Antibody Fv design against GroES

The target is the co-chaperonin GroES from Candidatus Dojkabacteria, a member of the family that caps the GroEL protein-folding chamber. The site is a patch of strands and neighbouring loops, with several acidic side chains set beside hydrophobic ones.

Target sequence: MAKAKLTPIGGNILVKPVSEENLTASGIVLPDTVDKEKSQKGEIVALGSGKLNADGKLIPFNVKVGDKVLFKKYSPEEIEVDGEDFLIMGEDAILAIIK

Starting Fv: VH: EVQLVESGGGLVQPGGSLRLSCAASGYTISKYRMHWVRQAPGKGLEWIGGINLSEGKIIFSPKFKGRFTISADTSKNTAYLQMNSLRAEDTAVYYCARRSSLTGNDYWGQGTLVTVSS VL: DIQMTQSPSSLSASVGDRVTITCRASSSSPWLRVHWYQQKPGKAPKLLIYSASNLASGVPSRFSGSRSGTDFTLTISSLQPEDFATYYCQQNEFGAIPSTFGQGTKVEIK

Structure prediction before any mutation:
């Protein structure tokens, strides 16, 4: 709770997109080739409480905070909070956990 | 009200250095990205680079690699563009602009002229 | 990086004309965002349209934007004397810092 800028609701998952943009206060310049793979990759940074089944019980997520994931194109909602980019998606948008 | 004010432009000799400032008011620079864009006389807009202060990320167009650096001082709500090894082709009006990934550059400064000439 | 090819480079039109300016992205991406700016001589650029079709605050409704695949269009439905300016498209991708501008389109009144 104390760590997340956003808390997803229900079965939603907060994902930070993967970025090859490396930043320093000194302005060190990295190669121009931005990581094009980030369009479908990210790291889970928060989970909702889960979906409820018909009996009112939580269905556990099959993913956890810290998992690097591959997700469906066009499913995520794009959110910018305080200059940081996040994605909100349901667990069903996750295609794979990346080792 | 949001305002961006560039300063530090002027006449400089080839090979010289110059530091531009972008003072922001009406918002906190750590909550948005800050980008530098230049425009040579009679030419189009050219993106130089940007800084995301909340993640400490700085990226430049490859054209400027090794010559320009971007920094910021959040206590002064100010971003900086350090330009080194200046060439005649660096003569331009230099703008700072606030940017969001979703809405583009919604506020611009009025620009500061840099002239690189013998 | 995604390059933006803007056309035409200039055009002449009369007050009341419908004006269309296009930008084409060199590749498609679900993250691709395109914005449009107006710049008058001696002034900083002003945001007109963001994310292809959204009108920026205070911009007259005669301006509109649209997307079809990698083609992005700025339309002025009825050109006014104050619309004499140079127009730029700009792309960025969501989650990335890099950005590129189109070459610009100068709109001149006949």
């Amino acid at each position: 709770m104390a760590k997340a800028k956003l808390t997803p609701i229900g079965g939603n998952i907060l994902v930070k997109p993967v970025s090859e943009e490396n930043l320093t206060a000194s302005g060190i310049v990295l190669p121009d080739t931005v990581d094009k793979e980030k369009s479908q990759k990210g790291e889970i940074v928060a989970l909702g409480s889960g979906k409820l089944n018909a009996d009112g019980k939580l269905i556990p997520f099959n993913v956890k905070v810290g998992d690097k994931v591959l997700f469906k194109k066009y499913s995520p909602e794009e959110i910018e909070v305080d200059g940081e980019d996040f994605l909100i998606m349901g667990e069903d948008a996750i295609l794979a956990i990346i080792k | 009200e949001v305002q961006l004010v560039e300063s530090g432009g002027g006449l400089v000799q080839p090979g010289g250095s110059l530091r531009l400032s972008c003072a922001a008011s009406g918002y906190t620079i750590s909550k948005y990205r800050m980008h530098w864009v230049r425009q040579a006389p009679g030419k189009g807009l050219e993106w130089i680079g940007g800084i995301n202060l909340s993640e400490g990320k700085i990226i430049f167009s490859p054209k400027f690699k090794g010559r320009f650096t971007i920094s910021a001082d959040t206590s002064k709500n100010t971003a900086y563009l350090q330009m080194n090894s200046l060439r005649a082709e660096d003569t331009a009006v230099y703008y700072c602009a606030r940017r969001s990934s979703l809405t583009g550059n919604d506020y611009w400064g009025q620009g500061t002229l840099v002239t690189v000439s013998s | 990086d995604i390059q933006m090819t803007q056309s035409p480079s200039s055009l002449s039109a009369s007050v009341g004309d419908r004006v269309t300016i296009t930008c084409r992205a060199s590749s498609s991406s679900p993250w691709l965002r395109v914005h449009w700016y107006q710049q008058k001589p001696g002034k900083a650029p002003k945001l007109l349209i963001y994310s292809a079709s959204n009108l920026a605050s205070g911009v007259p409704s005669r301006f509109s934007g649209s997307r079809s695949g990698t083609d992005f269009t700025l339309t002025i439905s009825s050109l006014q004397p104050e619309d004499f300016a140079t127009y730029y498209c700009q792309q960025n991708e969501f989650g990335a810092i890099p950005s590129t501008f189109g070459q610009g389109t100068k709109v001149e009144i006949k």

All structures and binding outcomes here are in silico predictions from a model's assessment of the interface, not measurements. Numbering runs sequentially along each chain. Binder residues are marked VH or VL, and unmarked residues belong to GroES. Each step is made on the template, the best design so far, and compared with it.

At the start, VH Arg33 forms salt bridges with Glu80 and Asp85, while VH Ser100 and Ser101 in CDR-H3 supply hydrogen bonds to the same acidic pair. VL Arg33 pairs with Glu78, and VL Phe94 lies against Glu78, Ile79, Asp85, Phe86 and Leu87.

Step 1 combines VH S100P and VH S101L, and predicted binding is reduced. In the template, VH Ser100 hydrogen-bonds to Glu80, and VH Ser101 bonds to Asp85 and, through its backbone, to Glu80. The variant cannot be placed reliably, but removing both hydroxyls probably leaves these acids short of partners.

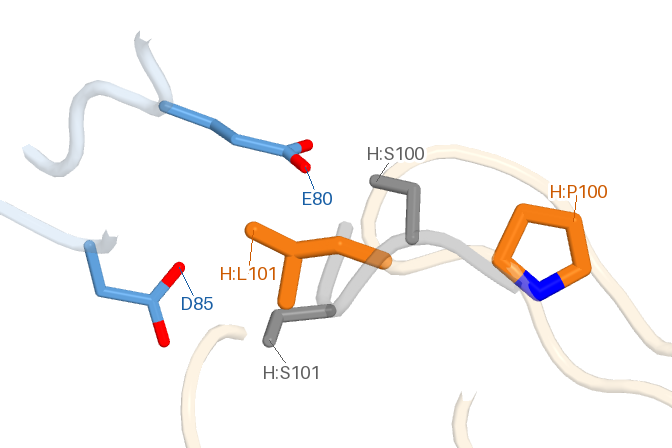
VH S100P and S101L with Glu80 and Asp85, showing old side chains in gray, new ones in orange and target residues in blue. Dashes in these pictures mark polar contacts in a single prediction; the description keeps to bonds found in a majority of the models.

Step 2 pairs VH I58T in CDR-H2 with VH S100Y, and the modelled interface deteriorates. VH Ile58 originally rests on Ala25, and VH Ser100 bonds to Glu80. Tyrosine may be too long to reproduce that bond, although the new pose is uncertain and the two substitutions cannot be separated.

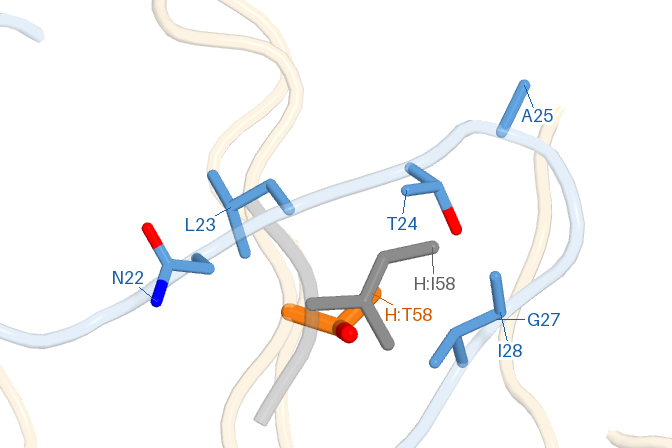
VH I58T, laid onto the template's pose, near Leu23, Thr24, Ala25 and Ile28.

With VH S101Y and VH L102R in step 3, predicted binding is again reduced. The pair replaces the serine linking Glu80 and Asp85 and a leucine that only grazes Glu78 and Glu80. No dependable pose emerges, so crowding of CDR-H3 by two large side chains is only a possible explanation.

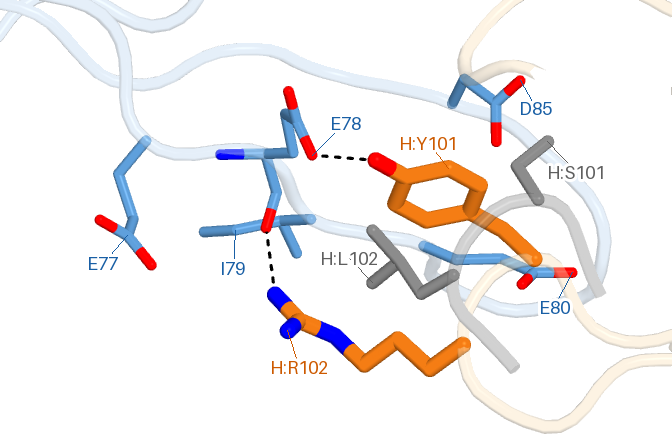
VH S101Y and L102R with Glu78, Ile79, Glu80 and Asp85.

Step 4, VL E93Y in CDR-L3, leaves predicted binding essentially unchanged. The glutamate has no stable contact with GroES, whereas the tyrosine lies against Pro31. The pose shifts, bringing VH Pro62 onto Gly27 and Ile28 and VL Trp31 onto Pro76. This extra packing yields no net benefit, and the substitution is not kept.

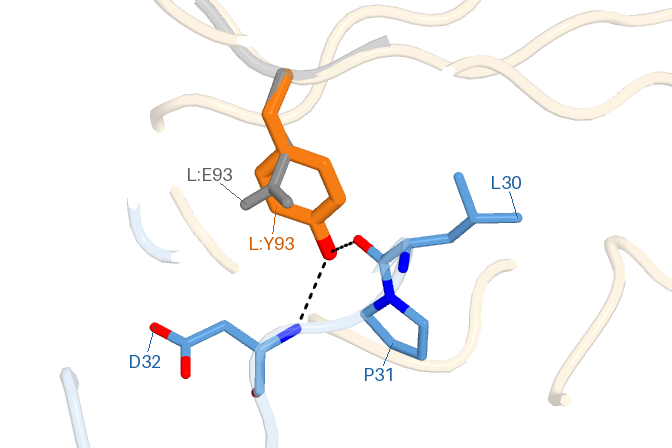
VL E93Y with Leu30, Pro31 and Asp32, the template laid onto the new pose.

In step 5, VH I58A, the modelled interface fares about the same. Shortening the side chain removes its contact with Ala25, and in the shifted pose VH Arg33 loses its salt bridge to Glu80. Neither contact seems essential in this setting. The starting design remains the template.

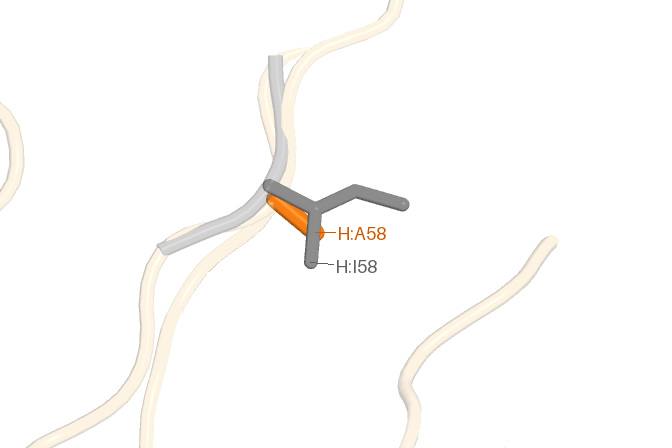
VH I58A, the template laid onto the new pose, with no target residue close enough to draw.

Step 6 makes VH S101K, which reduces predicted binding. Lysine offers a complementary charge to Glu80 and Asp85, the serine's hydrogen-bond partners, yet the Fv no longer settles into a clear pose. Together with the leucine and tyrosine variants, this suggests that small size and bond geometry matter more here than charge.

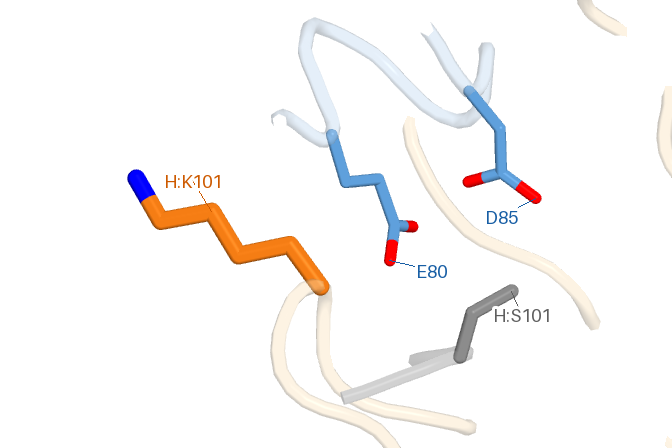
VH S101K, laid onto the template's pose, with Glu80 and Asp85.

Step 7 makes VL W31R in CDR-L1, and the modelled interface improves. The tryptophan contacts Ser39, Phe71, Glu78 and Leu87 and bonds to the Ser39 backbone. Arginine still lies along Ser39 and Glu78, but forms a salt bridge with Glu78 and a hydrogen bond to the Lys73 backbone. VH Leu102 also settles against Glu80. Arginine probably suits this spot because its long stem retains some packing while its charged tip meets the acid. This design becomes the template.

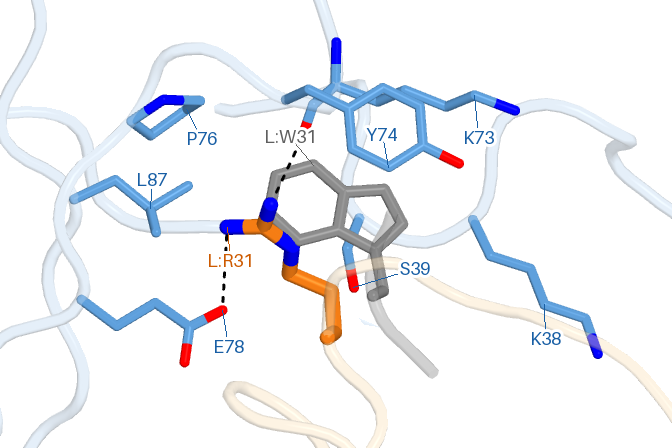
VL W31R with Ser39, Lys73, Glu78 and Leu87.

After VH L102A in step 8, predicted binding is reduced. Alanine hardly reaches Glu80, against which the leucine rests, and VH Ser100 loses its hydrogen bond to that residue. The leucine's bulk may help hold CDR-H3 where its serines can bond.

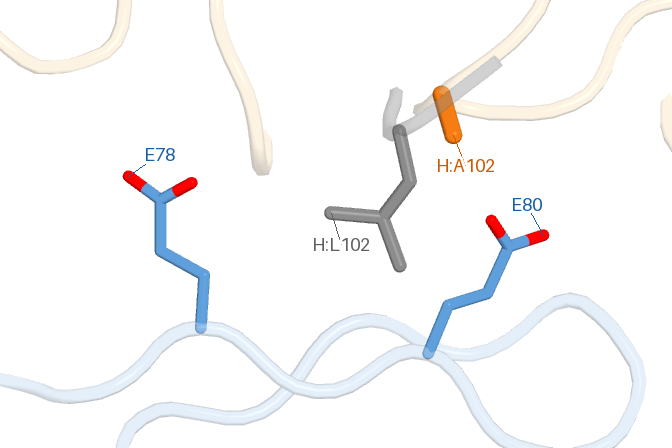
VH L102A with Glu78 and Glu80.

Step 9 tests VH S100P alone, and the modelled interface deteriorates. Proline has neither a hydroxyl nor a backbone NH to donate, and the serine's bond to Glu80 gives way to a marginal contact. VH Ser101 now packs against Glu80, but VH Leu102 no longer does, and VH Arg33 loses a bond to the Gly83 backbone. The cost thus appears to spread to neighbouring contacts.

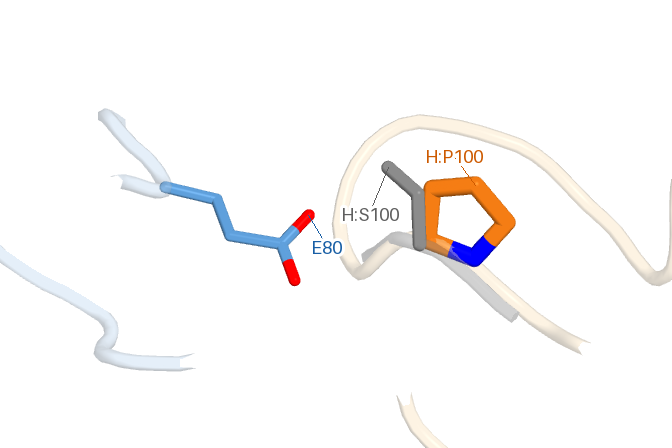
VH S100P with Glu80.

Step 10 is VH I59T in CDR-H2, with predicted binding about unchanged. Isoleucine leans on Glu21 and the smaller threonine merely brushes it, so this contact seems to contribute little. The template stays as it is.

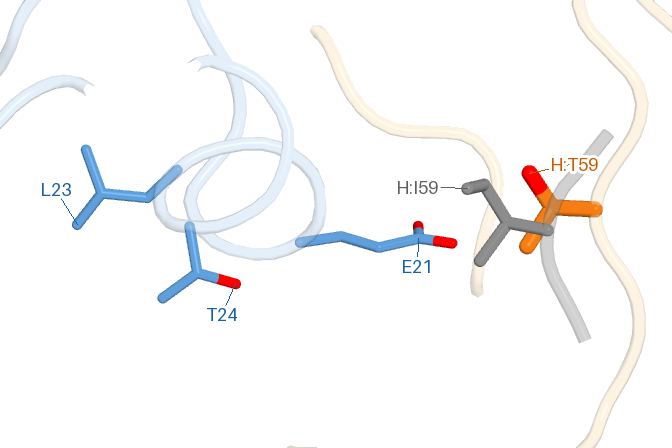
VH I59T with Glu21, Leu23 and Thr24.

With VL F94H in step 11, the modelled interface deteriorates sharply. This CDR-L3 phenylalanine spans two target strands, touching Glu78 and Ile79 on one and Asp85, Phe86 and Leu87 on the other. The histidine variant has no trustworthy pose. A smaller, more polar ring probably cannot replace what looks like the main hydrophobic anchor.

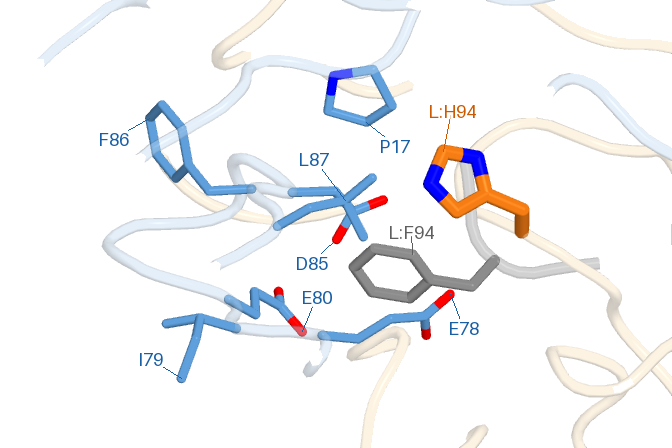
VL F94H with Glu78, Ile79, Asp85, Phe86 and Leu87.

Step 12 combines VL E93Y and VL I97L in CDR-L3, and predicted binding is improved. VL Glu93 only skims Lys38, whereas the tyrosine packs against Leu30. At VL 97, either side chain makes just a faint contact with Glu21. The pose shifts: VH Pro62 meets Thr24, the VL Ser28 backbone bonds to Asp35 and VL Arg31 bonds to Gln40, while VH Leu102 comes off Glu80. Since VL E93Y alone makes no clear difference on the earlier template, the gain could come from the leucine, the pair, or their combination with VL Arg31. Both substitutions are carried forward.

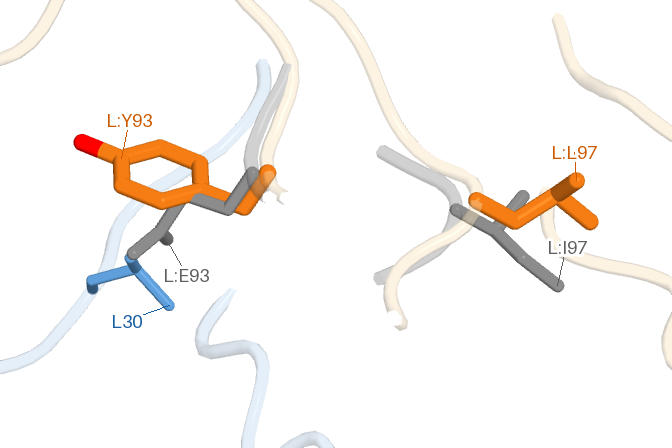
VL E93Y and I97L with Leu30, the preceding template laid onto the new pose.

Step 13 is VL R33K in CDR-L1, and the modelled interface improves. Lysine keeps the arginine's salt bridge to Glu78, so the direct contact does not explain the result. Elsewhere, VH Leu102 gains packing against Glu78 and VH Glu55 no longer sits close to the like-charged Asp85, either of which may help. VL Tyr93 loses its contact with Leu30, suggesting that this contact is dispensable. The lysine joins the template.

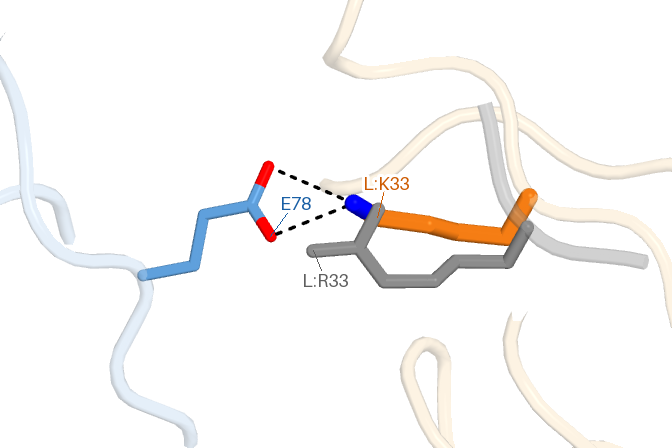
VL R33K with Glu78.

In step 14, VH N52L together with VL G95N reduces predicted binding. In CDR-H2, leucine touches Gly83 but cannot make the asparagine's hydrogen bond to its backbone. In CDR-L3, the glycine's backbone bond to Asp85 is lost, and the new asparagine bonds to Pro17 and Ser19 and packs against Pro17 and Asp85. VL Pro98 also reaches Ile28. The added contacts apparently do not repay the lost bonds, though either substitution could be responsible.

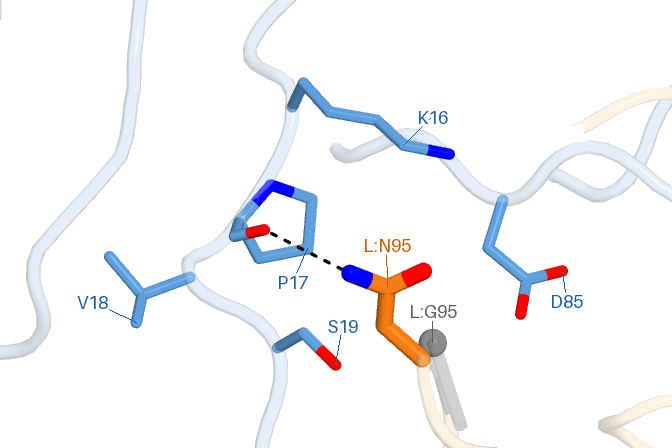
VL G95N with Pro17, Ser19 and Asp85.

Step 15 pairs VL R31Q with VL G95P, and the modelled interface deteriorates. Glutamine keeps the bond to Gln40 but gives up the Glu78 salt bridge and the bond to the Lys73 backbone. Proline presses against Pro17, Ser19 and Asp85 without the glycine's backbone bond to Asp85. As the pose shifts, VH Ser54 bonds to Gly83 and VH Leu102 meets Ile79, but hydrogen bonds are lost from VH Glu55 to Asp85, VH Ser101 to Glu80 and VL Ser28 to Asp35. These polar losses plausibly explain the result, without singling out either substitution.

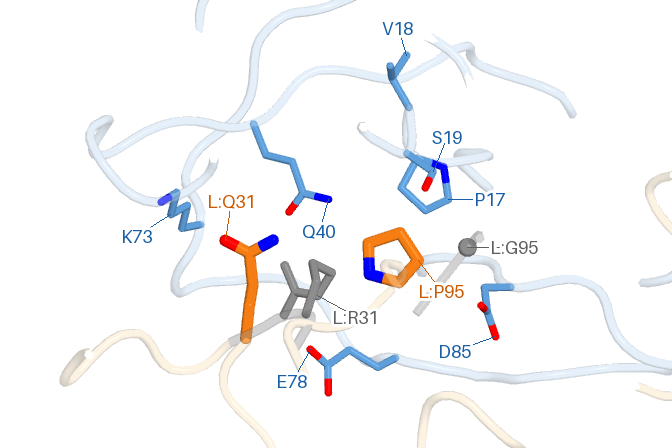
VL R31Q and G95P with Pro17, Ser19, Gln40, Lys73, Glu78 and Asp85.

The best design is the template from step 13, carrying VL W31R, R33K, E93Y and I97L with VH unchanged. Its predicted binding is greatly improved over the start, and its interface is modelled with moderate confidence.

Final Fv: VH: EVQLVESGGGLVQPGGSLRLSCAASGYTISKYRMHWVRQAPGKGLEWIGGINLSEGKIIFSPKFKGRFTISADTSKNTAYLQMNSLRAEDTAVYYCARRSSLTGNDYWGQGTLVTVSS VL: DIQMTQSPSSLSASVGDRVTITCRASSSSPRLKVHWYQQKPGKAPKLLIYSASNLASGVPSRFSGSRSGTDFTLTISSLQPEDFATYYCQQNYFGALPSTFGQGTKVEIK

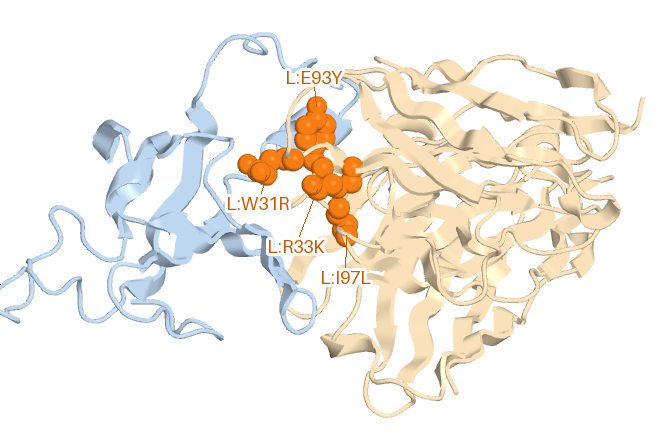
The final complex, with GroES in pale blue, the Fv in pale orange and side chains that differ from the start as orange spheres.

The predictions favor a binder that meets Glu78, Glu80 and Asp85 with well-placed charges and hydrogen bonds around a hydrophobic anchor, phenylalanine at VL 94. Glu78 is best served by arginine at VL 31 and lysine at VL 33. CDR-H3 does best with small hydrogen-bonding serines at VH 100 and 101, followed by a bulky leucine at VH 102. Tyrosine at VL 93 and leucine at VL 97 are favored as a pair, and keeping VH Asn52 and VL Gly95 is likewise supported only by paired substitutions. VH 58 and 59 tolerate smaller residues. The changes to avoid are proline or large side chains at the two serines, even a positively charged one, histidine at the anchor, trimming VH Leu102, and trading the hydrogen bonds to Gly83 and Asp85 for extra packing.